The target was a contact-dependent growth inhibition system immunity protein from Micromonospora.

Target sequence: MATIEQLERDVWPDPGPDDTSLIRRCTELRRKPVAEFTVEDLRIMLGQQIGVSVLLPLAVQVLLRDPLAEGDYYPGDLLRNVLRLPDSEWSSLRTERKRLASVLAQLVAGPPFSDPDLKPRDLNRELRDVMMRFVADESGSRSIRRAEVRGQRSKGSSRGR

Starting binder: MLEKLLKILKILLELVENSPDIDPDLKEDAVGHIKIQIENVEEFLSEDYSEEDVESKYKLVLKFIKKILKLMKRAKREKEEREEEEEEE

This is the structural model for those sequences.
Amino acid sequence: MATIEQLERDVWPDPGPDDTSLIRRCTELRRKPVAEFTVEDLRIMLGQQIGVSVLLPLAVQVLLRDPLAEGDYYPGDLLRNVLRLPDSEWSSLRTERKRLASVLAQLVAGPPFSDPDLKPRDLNRELRDVMMRFVADESGSRSIRRAEVRGQRSKGSSRGR
Amino acid sequence: MLEKLLKILKILLELVENSPDIDPDLKEDAVGHIKIQIENVEEFLSEDYSEEDVESKYKLVLKFIKKILKLMKRAKREKEEREEEEEEE
Repeated sequence: MATIEQLERDVWPDPGPDDTSLIRRCTELRRKPVAEFTVEDLRIMLGQQIGVSVLLPLAVQVLLRDPLAEGDYYPGDLLRNVLRLPDSEWSSLRTERKRLASVLAQLVAGPPFSDPDLKPRDLNRELRDVMMRFVADESGSRSIRRAEVRGQRSKGSSRGR
Repeated sequence: MLEKLLKILKILLELVENSPDIDPDLKEDAVGHIKIQIENVEEFLSEDYSEEDVESKYKLVLKFIKKILKLMKRAKREKEEREEEEEEE
């Protein structure tokens, strides 16, 4: 029963005749129970960066089960939109980001996927690049953070370890 | 066979880009995805793949083409509905 409109406490005006069909669709989706959202609904809204605080946690749950979940375009079109979100949208979702990065690392490094209709080579260069960047950013950020914490503790009074 | 679908994708790109029925935001979104599929097929065709890989790719591209055609049909219907709303009497 909860909708983005209710969860954000922000009621968009009804679309007018000059609004695009995409804005009309997004307005409709803001009033749709989030429990009823399809993969395509998530793809549209996250591609437009609407309702992200509500929808990103839900989209990650979908992607953890099926990282190549398909909306109306192709397998991975939801993933593409999620991975292109600004880093700031992840600030309260660091655990979820880590989990997703782990799953994606397996996809880019592993042998052919278990999905009989989809193979690693079916992913285009752009999606592979975005996935690799996402994974690398998570690994690099973790390494830097760990090194900084260890350096501070090791240096205690005067010397780092 | 995939080469024929590649030609269809390129025609489809032109049709979507020049469509008067598709809103600019939706058009930009669809054009981007069609370009991605074109690049994917071009990469695939530049390499030597098994018959099974070719068949799998063909099915995926054909499904994508059908989805874009459905998007174009929906855009045309929605435009007609907006024009009907503007014809008040």

All the structures and binding effects here were computed, not measured.

## H33N and K63R

In this model, H33N with K63R appeared to leave the binder better at binding. N33 kept the histidine's hydrogen bond to target Y74 but lost contact with R80, while R63 preserved the salt bridge to target E70. Binder D23 also gained a bridge to target R24. Neither change could take sole credit, and the mutant became the parent, the design to build on.

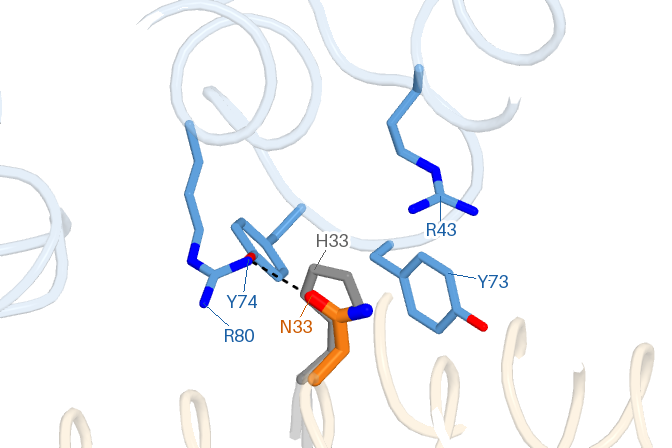
H33N near target R43, Y73, Y74 and R80, with the old side chain gray, the new one orange and target residues blue. The close-ups each come from a single predicted structure, whose polar contacts are dashed; the text goes by what most predictions agree on, which may be fewer bonds.

## D23N and D53W

The predicted affinity of the D23N, D53W mutant came out far behind the parent's. D23 had paired with target R24, and D53 with target R121. Removing both charges may have been costly, but the mutant could not be placed reliably. The parent stayed.

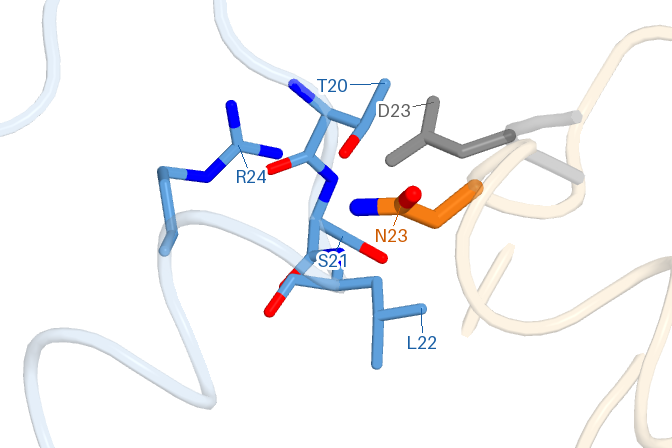
D23N overlaid on the parent's pose, near target T20, S21, L22 and R24.

## E47R, D48F and R63K

With E47R, D48F and R63K, the modelled interface bound far worse, and the changes were dropped. Binder loop residues 47 and 48 had lacked steady contacts, and lysine at 63 had previously reached target E70. With no dependable mutant complex, the loss went unexplained.

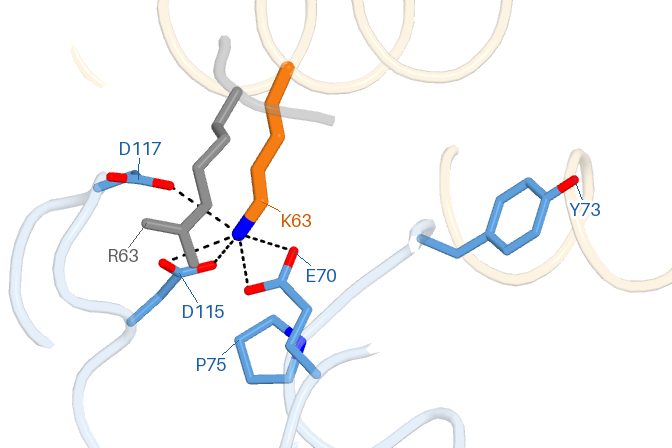
R63K near target E70, Y73 and P75.

## D53E

Predicted affinity for D53E improved, making it the parent. Oddly, the longer acid only grazed target R121, where aspartate had formed a salt bridge, and binder D23 lost its bridge to target R24. Binder F44 did gain a backbone hydrogen bond to target R121, so the benefit may have been indirect.

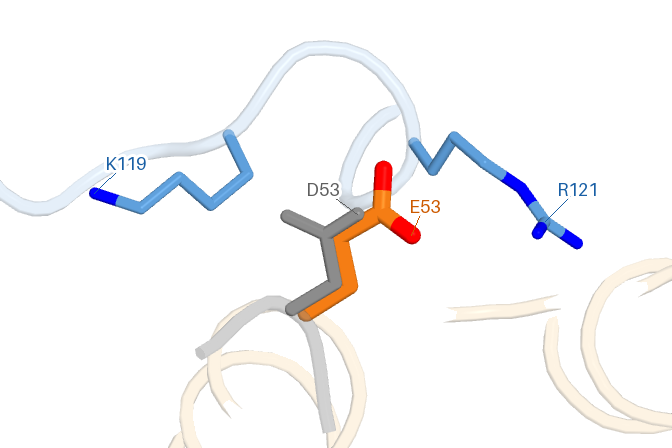
D53E near target K119 and R121.

## D29E, I36L and E86Q

Once D29E, I36L and E86Q were in, the binder was predicted to bind more tightly, and all three were kept. On the second helix, E29 retained its bonds to target R43 and Y73 and added packing against that tyrosine, plausibly through its extra methylene. L36 lay against target N124 and E126, where isoleucine had met R80 and N124. Q86 stayed peripheral, and binder N33 lost its hold on target Y74.

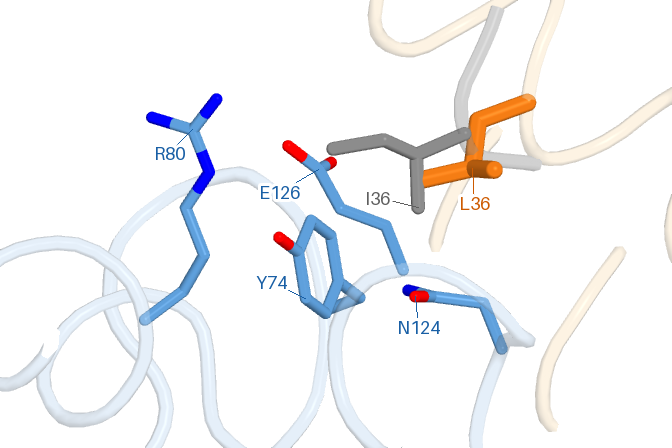
I36L near target Y74, R80, N124 and E126.

## L36V, L60K and R63M

Next came L36V, L60K and R63M. Predicted binding was greatly diminished, with no trustworthy placement, so the parent stood. L60 had rested against target P75, L118 and D122. A charge in that partly nonpolar patch could have hurt, as could shortening residue 36 or removing the partner of target E70.

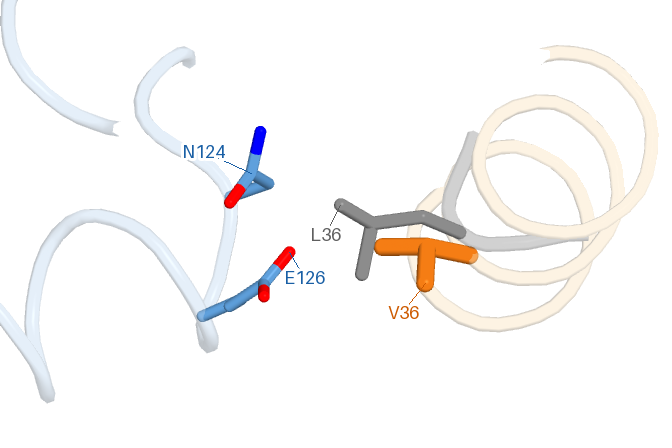
L36V overlaid on the parent's pose, near target N124 and E126.

## A30V, D48H and E53N

In the model, A30V, D48H and E53N left the binder worse at binding, and were discarded. V30 gained packing on target Y73, but target R121 lost both its backbone hydrogen bond with binder D48 and the salt bridge E53 made in this parent. Binder K57's bridge to target D122 also went. Those losses probably outweighed the packing.

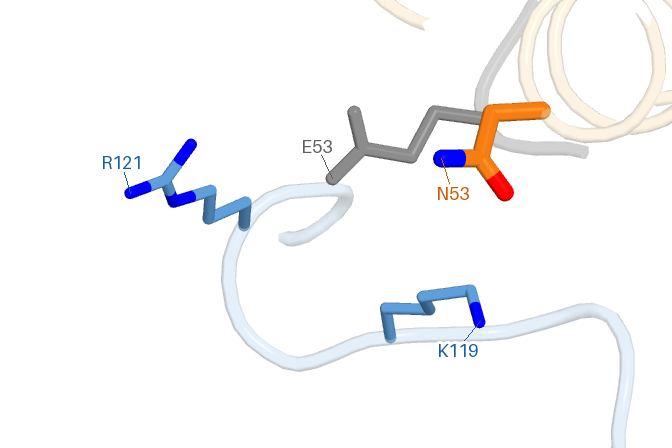
E53N near target K119 and R121.

## L26Q and I68D

Set against the parent, the computed affinity of L26Q with I68D fell far behind, and neither was kept. I68 had leaned on target Y73, which L26 only brushed. No credible complex emerged, but a carboxylate was probably a poor substitute for hydrocarbon against that ring.

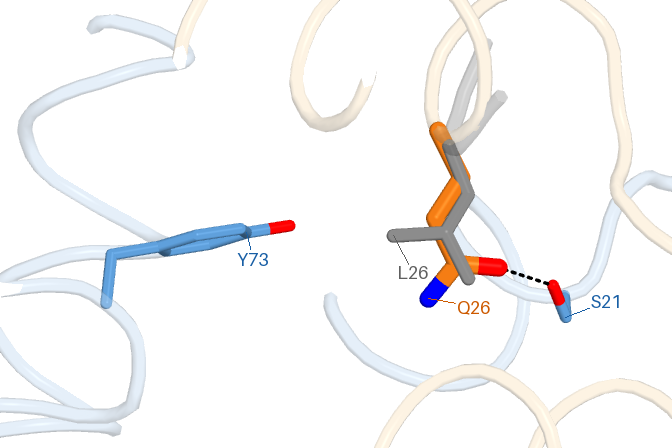
L26Q near target S21 and Y73.

## E78Q

For E78Q, the predicted interface bound worse, and the parent remained. E78 had only skimmed target S21 and R25, and glutamine skimmed S21 alone. Weaker attraction to that arginine was possible, though local contacts did not explain why distant bonds to target R121 and D122 disappeared.

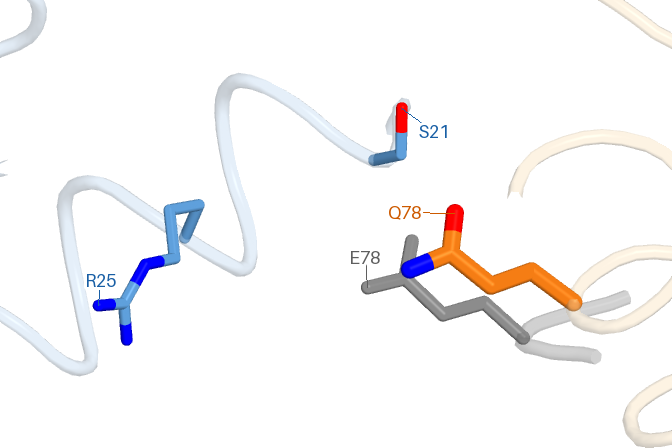
E78Q near target S21 and R25.

## E39V, L60M and R63L

Predicted affinity for E39V, L60M and R63L was severely compromised, and the mutant, lacking a reliable binding mode, was set aside. E39 had bridged to target R125, and R63 to target E70. Nonpolar replacements could make neither bond, a likely cost, while methionine's effect at 60 could not be separated.

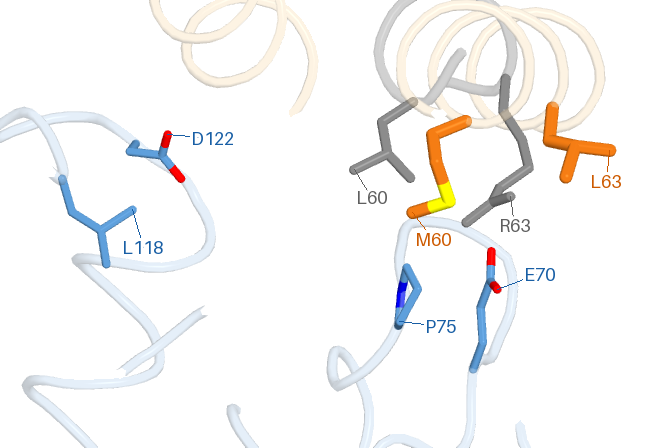
L60M and R63L near target E70, P75, L118 and D122.

## P24S, L60Y and L71V

Once P24S, L60Y and L71V were made, the binder was expected to hold the target more tightly, and it became the parent. Y60 met the same target residues as leucine, P75, L118 and D122, perhaps covering them more fully with its ring. V71 still rested on target Y73, S24 made no lasting contact, and binder K67 added packing against target E70.

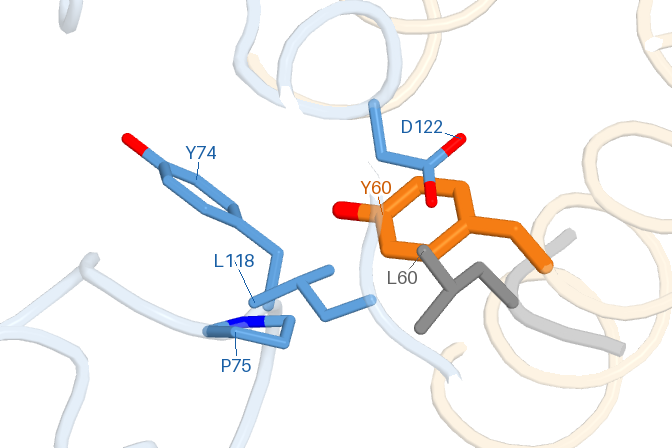
L60Y near target Y74, P75, L118 and D122.

## L36N and R82D

Then came L36N with R82D. Computed binding was sharply diminished, and both were rejected. D82 replaced a like-charge encounter with target R24 by a salt bridge and hydrogen-bonded to target S21. But N36 lost leucine's packing on target E126, and binder E43 and F44 lost their bonds to target R128 and R121. The new bonds apparently could not compensate.

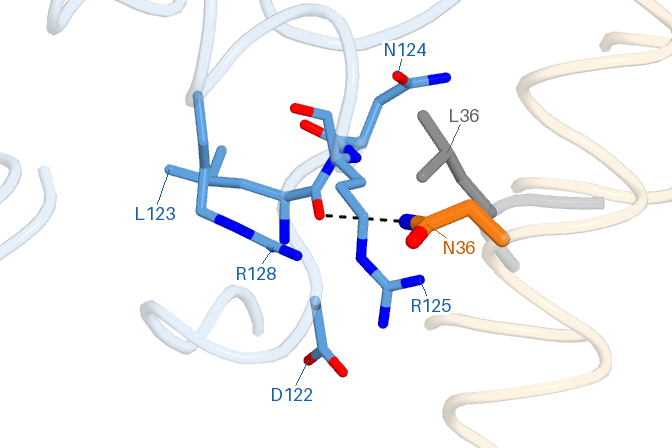
L36N near target N124, R125 and R128, with the parent overlaid on the mutant's pose.

## K57A

In this model, K57A appeared to weaken binding, so lysine stayed. From the third helix, it had bridged to target D122 and hydrogen-bonded to the backbone of target R121. Alanine could do neither. The binder shifted, gaining contacts with target R125 but losing the bridge to R128.

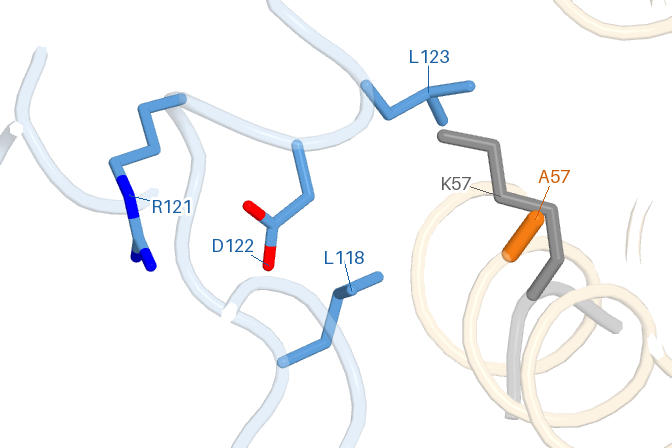
K57A near target L118, R121, D122 and L123.

## E47Q

The predicted affinity of E47Q came out about even with the parent, which was retained. This loop residue traded a salt bridge with target R121 for a hydrogen bond, suggesting that a neutral polar partner sufficed.

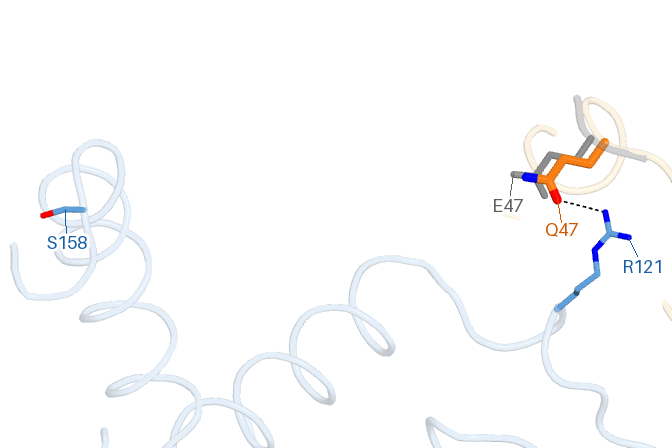
E47Q near target R121 and S158.

## K57Y

For K57Y, the modelled interface bound far worse, with no convincing arrangement, and the change was dropped. Like alanine, tyrosine lacked the charge to pair with target D122, and its bulk may have added crowding.

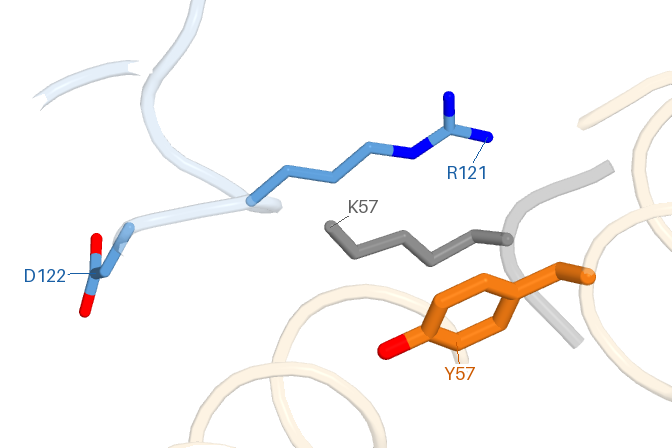
K57Y near target R121 and D122.

## K67P

Expected affinity for K67P was badly compromised, and the parent stood. K67 had bridged to target E70, hydrogen-bonded to the G71 backbone and lain against D72. The mutant's placement was uncertain, but proline presumably forfeited those bonds and distorted the binder's third helix.

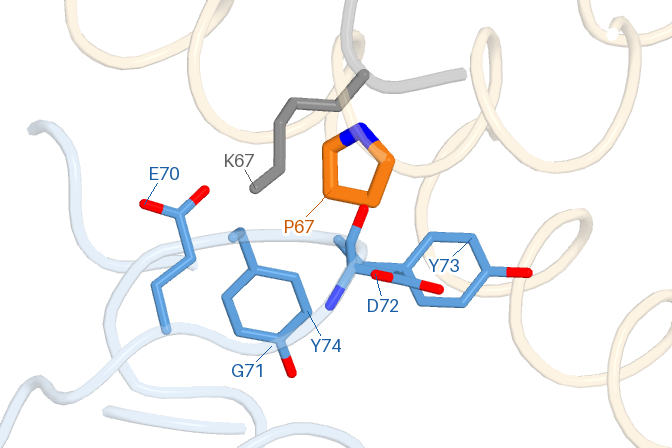
K67P overlaid on the parent's pose, near target E70, G71 and D72.

## What the predictions favored

The best design was the parent established by P24S, L60Y and L71V, which also carried D29E, H33N, I36L, D53E, K63R and E86Q. It was predicted to bind far better than the start, through a confidently modelled interface.

Final binder: MLEKLLKILKILLELVENSPDIDSDLKEEAVGNIKLQIENVEEFLSEDYSEEEVESKYKYVLRFIKKILKVMKRAKREKEEREEEQEEE

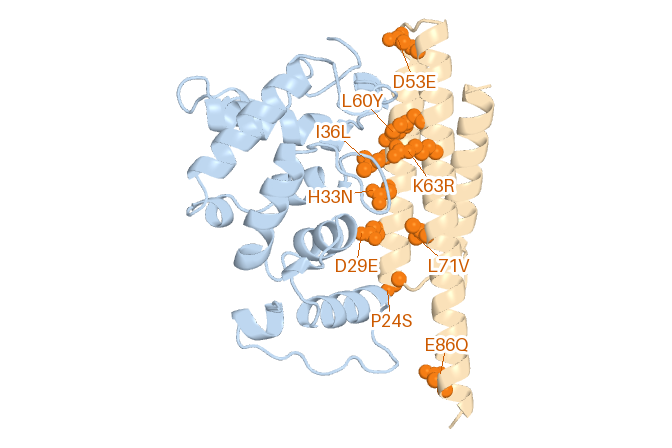
The final complex, with the target pale blue, the binder pale orange and changed side chains as orange spheres.

The predictions favored complementary charges along the binder's second and third helices: K57 for target D122, basic residues at 63 and 67 for target E70, and glutamates at 29, 43 and 53 for target R43, R128 and R121. Binder D23 supplied hydrogen bonds to target S21, and binder position 47 accepted either acid or amide.

They also favored hydrophobic packing, with binder L36 against target N124 and E126, binder Y60 against target P75 and L118, and binder I68 and V71 against target Y73. These preferences came from combined changes, so individual credit remained uncertain.

The clearest things to avoid were losing the binder's lysine at 57, putting proline at 67 and neutralizing E78. More tentatively, the predictions disfavored charges at binder positions 60 and 68, and stripping target E70 or R121 of their partners.